Interviewer: The target is an isocitrate lyase/phosphoenolpyruvate mutase family protein from Actinomycetes, possibly one domain of it: MGCNLEDSDPATGAMIDPAEQADFVAAVRAAADQAGTGLVINARVDTFIHGSGTPGERLAEALDRGGRYLAAGADCVYPIFAGDPEVIGALAKEMGGPINVLFRPGVPAIRDLAALGVARVSFGPGIHRAAQAFTARMLDAIARGDDPFPPA

The starting design is a 72-residue minibinder: VIFAALPPGSRRRIQIWHPVRVVYDDDDDDVDIEIYPMETFDVDVDDDDGGVNVDLLSVSLEVTIIFPKRFR

Predicted structure:
């Protein structure tokens, strides 16, 4: 069992104060330990979407936030939308714990992510959407009276 | 448990995932693939009485690749 904890306000997009979010991570860690659940805490860092400043400033803030969340009890840090291989490499080397990268068009190949030191790769809605699109094409073929199954 | 950890007056989007299967686990142990349902919630804790409002936004099937050596 696991969770993603986002560090921005879903209504406004405003970044949550790093210390406040670290306290939340710690509270979740403590509650999970008390319940004996073995909960995996994936602390999502939103600085690449909702942060301010230059790309370098957003990277520095992601490292600061991620370090705080790891110290508070997170198992993994998820700097969403980090896509540049140099940025991903820096995050993997400097975070001080495992990182999760979202795979999407323009992100390095999965083997290259592994070589950069990435611990976890997620796909968001991408695989789910692709499966739905594939199913939709098969349903269209049925509606036409055609064989819905692709060649072997 | 997770939602109760939020302080009064706070609001967060939280995803909860329940790993169901390791789909692709070879002898090498370098790569695991997990498939799991993931629930997305908006959680809002009332300022006044600490009442927790939980809104289930979606359920999706998620795929994740794990590199176990990196995840120590």
């Amino acid at each position: 069992m696991g969770c993603n904890l986002e560090d921005s306000d879903p209504a406004t997009g405003a970044m949550i104060d790093p210390a406040e979010q670290a306290d939340f991570v710690a509270a979740v860690r403590a509650a999970a330990d008390q319940a004996g659940t073995g909960l995996v805490i994936n602390a999502r860092v939103d600085t690449f979407i909702h942060g301010s400043g230059t790309p370098g400033e957003r990277l520095a803030e992601a490292l600061d936030r991620g370090g705080r969340y790891l110290a508070a009890g997170a198992d993994c840090v998820y700097p969403i939308f980090a896509g540049d291989p140099e940025v991903i490499g820096a995050l993997a080397k400097e975070m001080g714990g495992p990182i999760n990268v979202l795979f999407r068009p323009g992100v390095p190949a999965i083997r290259d992510l592994a070589a950069l030191g990435v611990a976890r790769v997620s796909f968001g809605p991408g695989i789910h959407r692709a499966a739905q699109a594939f199913t939709a094409r098969m349903l269209d073929a049925i509606a036409r009276g055609d064989d819905p199954f692709p060649p072997a | 448990v997770i939602f109760a950890a939020l302080p009064p007056g706070s609001r967060r989007r939280i995803q909860i995932w329940h790993p169901v299967r390791v789909v692709y686990d070879d002898d090498d142990d370098d790569v695991d693939i997990e498939i799991y349902p993931m629930e997305t919630f908006d959680v809002d804790v009332d300022d006044d009485d600490g009442g927790v409002n939980v809104d289930l936004l979606s359920v999706s099937l998620e795929v994740t690749i794990i590199f176990p050596k990196r995840f120590r």

Designer: Nothing here comes from an assay; every structure and every effect on binding is a model's prediction.

Interviewer: The first round changes the binder's Arg12 to Met and Gln15 to Met. How does it fare?

Designer: It is inferior by the score, so the starting design remains the incumbent. Both positions lie in the binder's first strand. Arg12 touches the target's Ile16, forms a salt bridge with Glu20 and hydrogen-bonds to Gln21, while the Gln15 side chain hydrogen-bonds to the target's Asn4 and Glu6. Methionine cannot supply those polar links, and the model no longer places the binder with confidence. Either edit could be responsible.

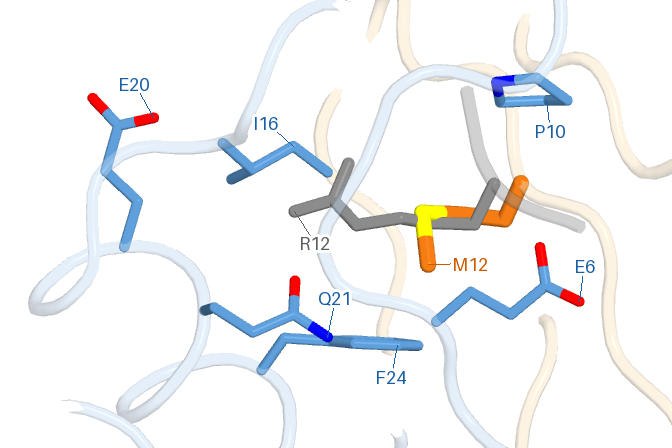
Binder Arg12 to Met, with the old side chain in gray, the new one in orange and target residues, including Ile16, Glu20 and Gln21, in blue. Dashes in these pictures mark polar contacts in a single prediction; the description keeps to bonds found in a majority of the models.

Interviewer: What about Val1 to Ala with Asp42 to Ser?

Designer: That pair is superior by the score and becomes the incumbent. Val1, at the binder's tip, rests against the target's Ala31, and Asp42, in the third strand, meets the target's Pro10. Neither replacement keeps a lasting contact, and the binder's Ile2 and Ala5 also lose some of theirs. The contacts don't explain the improvement.

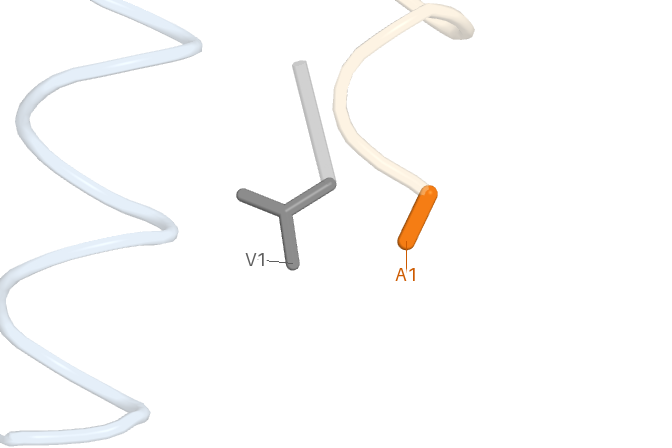
Binder Val1 to Ala, with the old binder laid onto the new pose and no target residue near enough to draw.

Interviewer: Next is Phe67 to Trp, in the loop after the binder's fourth strand.

Designer: By the score it is superior, and Trp67 is carried forward. Phenylalanine touches the target's Ala114 and Ala119 and makes a backbone hydrogen bond with Ala119. Tryptophan keeps all that and also reaches Ile110, Arg120 and Val121. Nearby, the binder's Arg70 gains hydrogen bonds to the backbone of the target's Ala114 and Val118. The larger ring probably covers this mostly nonpolar patch more completely.

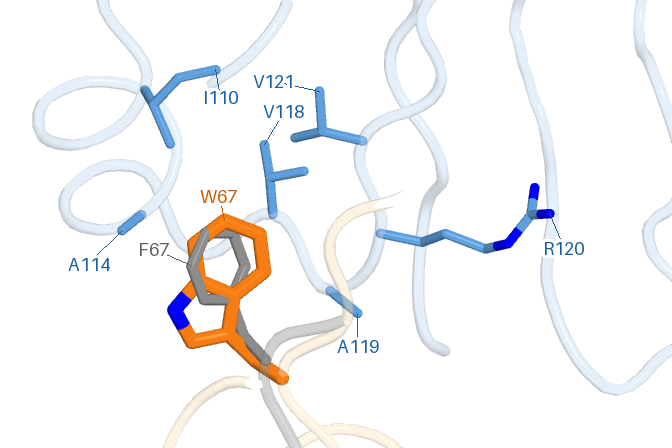
Binder Phe67 to Trp beside the target's Ile110, Ala114, Ala119, Arg120 and Val121.

Interviewer: And if that position goes from Trp67 to Val?

Designer: The result is far inferior by the score, so tryptophan stays. Valine preserves the backbone bond and the contacts with the target's Ala114 and Ala119, but falls short of Ile110, Arg120 and Val121. The binder's Tyr36 also loses its hydrogen bond to the target's Arg120. Being hydrophobic is apparently not enough here; the side chain seems to need bulk.

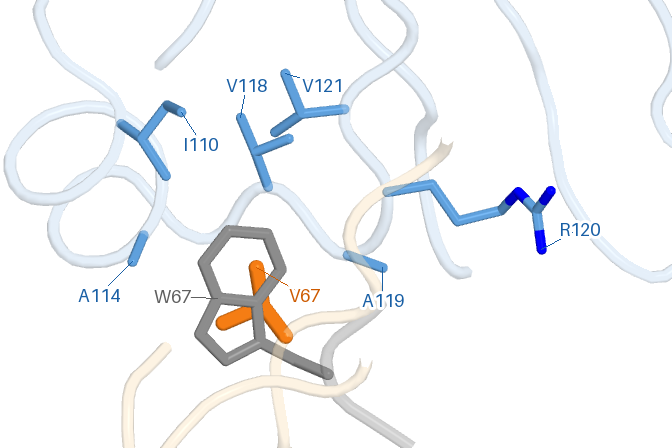
Binder Trp67 to Val, with target residues including Ile110, Ala114, Ala119 and Val121.

Interviewer: What does Arg13 to Trp do in the first strand?

Designer: It makes the design inferior by the score, and the incumbent holds. Arg13 lies against the target's Glu6 and Pro10, whereas tryptophan touches only Pro10. A flexible, positive side chain plausibly suits the acidic neighbor better than a rigid ring does, although no salt bridge is modelled there.

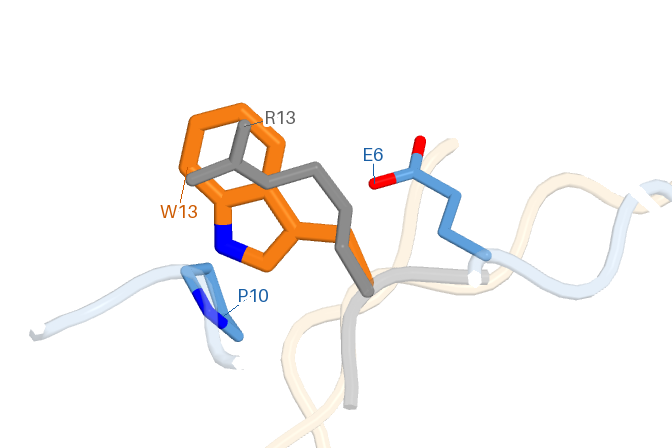
Binder Arg13 to Trp near the target's Glu6 and Pro10.

Interviewer: This round pairs Phe3 to Leu with Gln15 to Arg.

Designer: Together they are far inferior by the score, and neither is kept. Phe3, in the binder's opening loop, touches the target's Phe24, a contact leucine fails to hold. Arg15 retains the backbone bond with the target's Asn4 and forms a salt bridge with Glu6, but it gives up glutamine's side-chain bond to Asn4 and brings a positive charge close to the target's Arg44. Repulsion may offset the new bridge, though this round cannot separate the two edits.

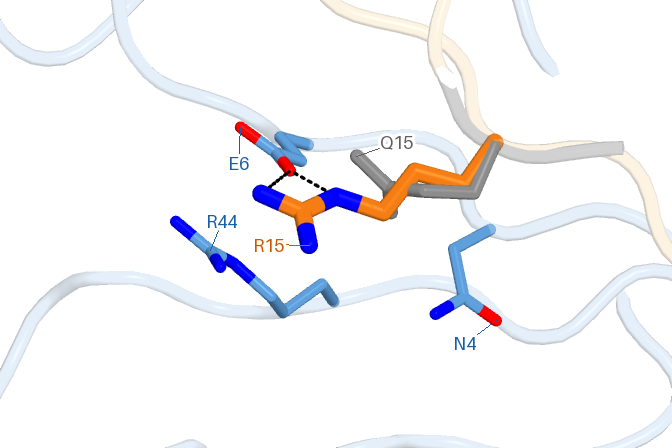
Binder Gln15 to Arg among the target's Asn4, Glu6 and Arg44.

Interviewer: How do Ser10 to Tyr and Arg70 to Tyr compare with the incumbent?

Designer: By the score they are far inferior, and both are dropped. Ser10, in the first strand, only grazes the target's Glu20, while Tyr10 finds Phe24. In the binder's closing loop, Tyr70 picks up the target's Pro98 but forfeits arginine's hydrogen bonds to the backbone of Ala114 and Val118. The binder's Arg11 and Gln15 lose contacts too. The new rings may not repay the lost polar links, but neither edit can be singled out.

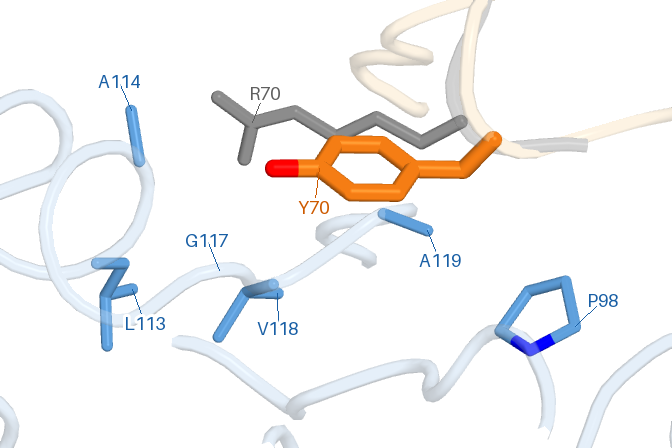
Binder Arg70 to Tyr, with target residues including Pro98, Ala114, Gly117, Val118 and Ala119.

Interviewer: What happens with Ile65 to Val in the fourth strand?

Designer: The two designs are about level by the score, and the incumbent keeps Ile65. Valine, one carbon smaller, no longer touches the target's Ile110, yet it retains the contact with Phe123 and the backbone hydrogen bond with Val121. Both residues branch near the backbone and suit strands, which may be why the swap is tolerated.

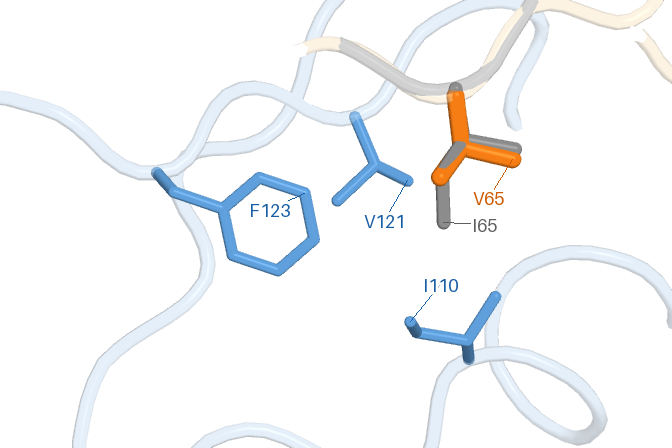
Binder Ile65 to Val beside the target's Ile110, Val121 and Phe123.

Interviewer: Now Arg11 to Lys and Arg13 to Lys, both in the first strand.

Designer: The lysine version is inferior by the score and is set aside. Arg11 spans the target's Asp9, Pro10 and Ala11 and makes a salt bridge with Asp9; Lys11 keeps only Pro10. Lys13 touches the target's Glu6 and Pro10 just as arginine does. That points toward position 11 without proving it, and suggests that arginine's reach and broad, flat tip matter as well as its charge.

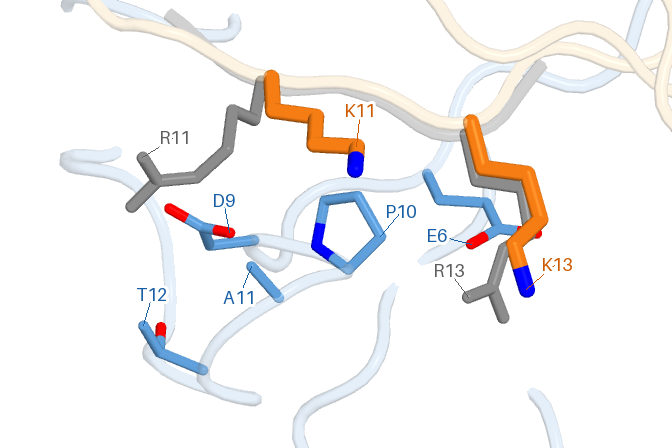
Binder Arg11 to Lys and Arg13 to Lys along the target's Glu6, Asp9, Pro10 and Ala11.

Interviewer: What comes of Arg12 to His together with Trp67 to Ala?

Designer: A design far inferior by the score, which leaves the incumbent in place. The model finds no reliable way to dock it. Histidine is shorter than arginine and mostly uncharged, a poor substitute opposite the target's Glu20, and alanine removes the ring that covers the patch around the target's Ile110 and Ala114. The valine result makes position 67 a likely contributor, but the share of each edit is unknown.

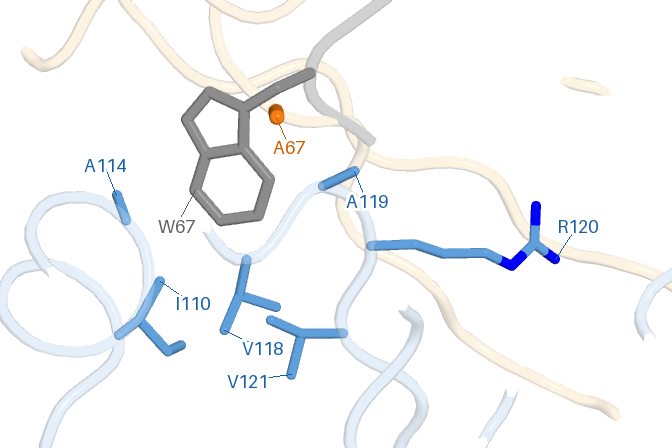
Binder Trp67 to Ala, with target residues including Ile110, Ala114, Ala119 and Val121.

Interviewer: In the fourth strand, what about Ser60 to Thr and Thr64 to Ala?

Designer: This combination is superior by the score, and both edits enter the incumbent. Thr60 touches the target's His128, as serine does. Ala64 stays against the target's Arg120 but gives up threonine's contact with Ser122. Elsewhere, the binder's Glu62 gains a contact with the target's Gly124, and the binder's Ile2 with the target's Ala31. Threonine may favor the strand shape, or alanine may let the strand settle closer; these small shifts don't decide between the two.

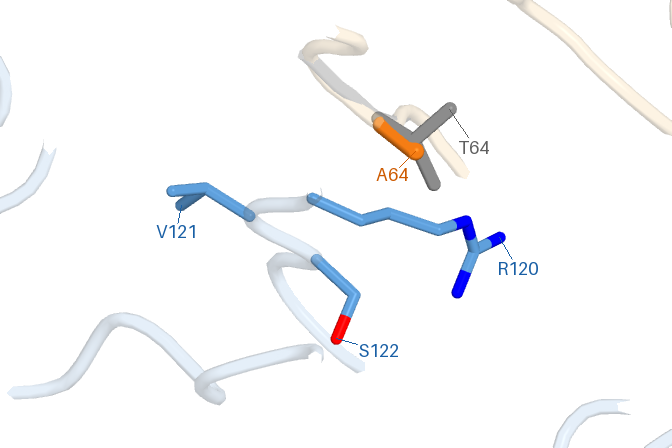
Binder Thr64 to Ala next to the target's Arg120, Val121 and Ser122.

Interviewer: The next round has Arg12 to Gln and Leu61 to Tyr.

Designer: It comes out far inferior by the score, so neither edit survives. Gln12 touches the target's Phe24 in place of Ile16, Glu20 and Gln21, losing both the salt bridge and the hydrogen bond. Tyr61, in the fourth strand, keeps leucine's backbone bond to the target's His128. The lost arginine links are the more visible explanation, though the tyrosine may carry a cost of its own.

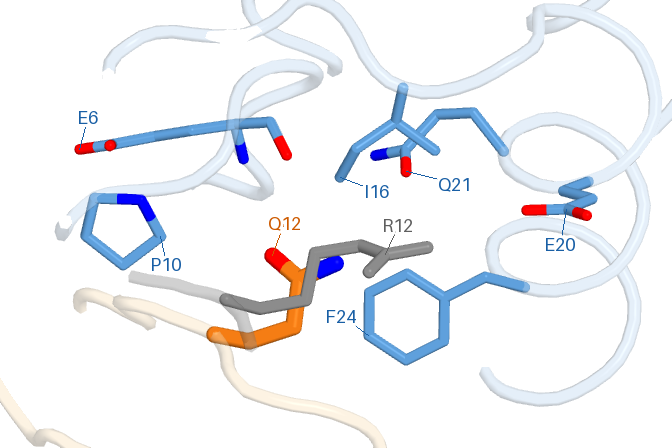
Binder Arg12 to Gln, with target residues including Ile16, Glu20, Gln21 and Phe24.

Interviewer: And Leu6 to Phe, in the opening loop?

Designer: The score is essentially unchanged, and Leu6 stays. Either side chain rests on the target's Phe24. Around it, the binder's Ala5 and Pro7 gain contacts while its Ile2, Phe3 and Arg11 lose some. The loop seems to trade one arrangement for another of similar value.

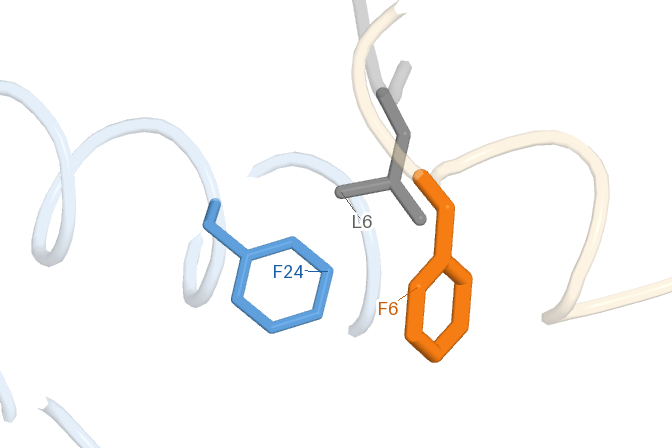
Binder Leu6 to Phe beside the target's Phe24, with the old binder laid onto the new pose.

Interviewer: What does Phe3 to Leu do by itself?

Designer: Alone it is inferior by the score, so Phe3 is retained. Once again leucine fails to stay against the target's Phe24. An aromatic ring may fit there better, although that contact also disappears in the previous round at no net cost. This edit probably accounts for part of the earlier drop when it was paired with Gln15 to Arg.

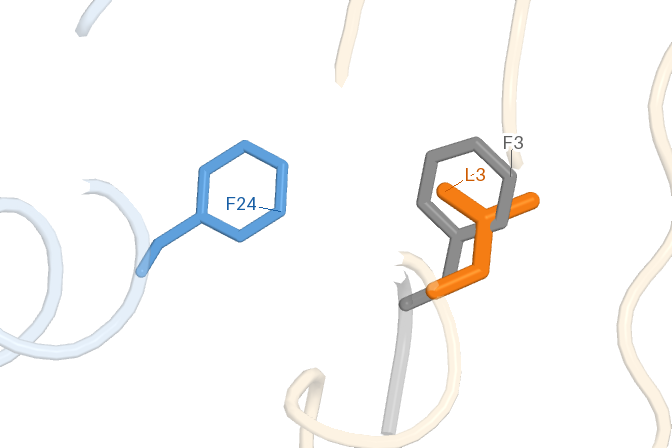
Binder Phe3 to Leu near the target's Phe24.

Interviewer: How about Ser42 to Asp, restoring the starting residue?

Designer: It roughly ties by the score, and the incumbent keeps serine. Aspartate regains the contact with the target's Pro10, while the target's Phe24 exchanges the binder's Phe3 for Arg12 as a neighbor. Position 42 seems to matter little. That hints that Val1 to Ala drove their joint improvement, though the design has changed since then.

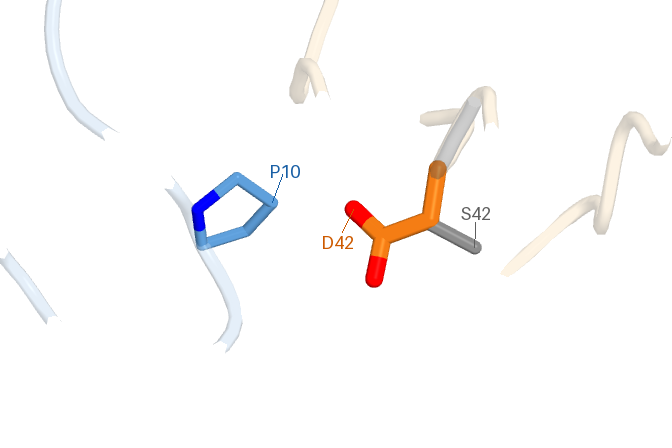
Binder Ser42 to Asp beside the target's Pro10.

Interviewer: What is the outcome of Arg12 to Tyr with Gln15 to Leu?

Designer: Far inferior by the score, and the incumbent stands. Tyr12 meets the target's Phe24 but abandons Ile16, Glu20 and Gln21. Leu15 keeps the backbone pairing with the target's Asn4, yet its side chain cannot hydrogen-bond to Asn4 or Glu6. The binder's Arg11 also loses its salt bridge with the target's Asp9. The two edits together appear to strip much of this strand's polar hold.

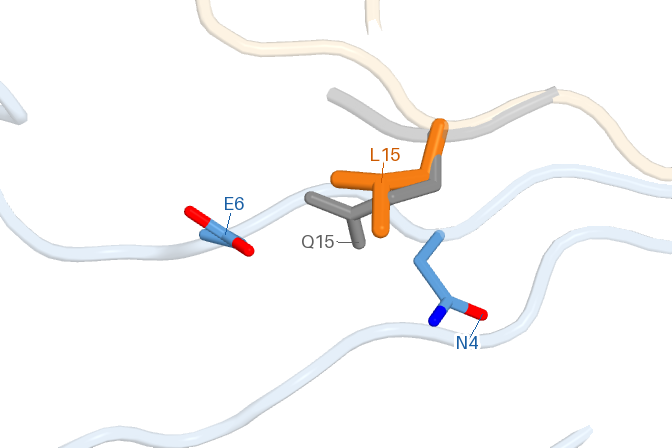
Binder Gln15 to Leu near the target's Asn4 and Glu6.

Interviewer: Which design is best overall?

Designer: The one carrying Val1 to Ala, Asp42 to Ser, Ser60 to Thr, Thr64 to Ala and Phe67 to Trp. It is far superior to the start by the score, and its interface is predicted with confidence.

Its sequence is: AIFAALPPGSRRRIQIWHPVRVVYDDDDDDVDIEIYPMETFSVDVDDDDGGVNVDLLSVTLEVAIIWPKRFR

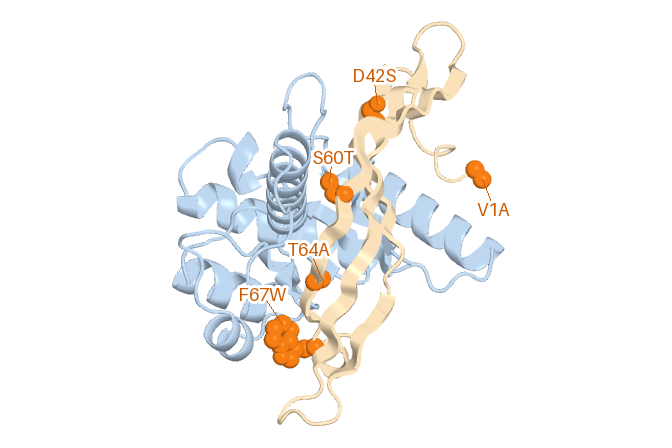
The final complex, with the target in pale blue, the binder in pale orange and the side chains that differ from the start as orange spheres.

Interviewer: So what does this target want from a binder?

Designer: The predictions favor two strands held by backbone hydrogen bonds, one to the target's Gly2 and Asn4, the other to its Val121 and, through the following loop, Ala119.

Along the first, they favor polar binder side chains: Arg11 for the target's Asp9, Arg12 for Glu20 and Gln21, Arg13 beside Glu6, and Gln15 for Asn4 and Glu6. Every variant replacing these is inferior, though only position 13 is changed alone.

Along the other, they favor nonpolar cover. The clearest preference is for a large aromatic at binder position 67, with tryptophan the best tried. Ile or Val serves at 65, and Thr60 with Ala64 is favored as a pair. Binder Arg70 bonds to the target's backbone and looks worth keeping. Facing the target's Phe24, the binder does better with Phe than Leu at 3 and accepts either at 6.

The predictions argue against shrinking position 67, trading the first strand's polar side chains for hydrophobic ones, assuming lysine can stand in for arginine and, more tentatively, placing a positive charge near the target's Arg44.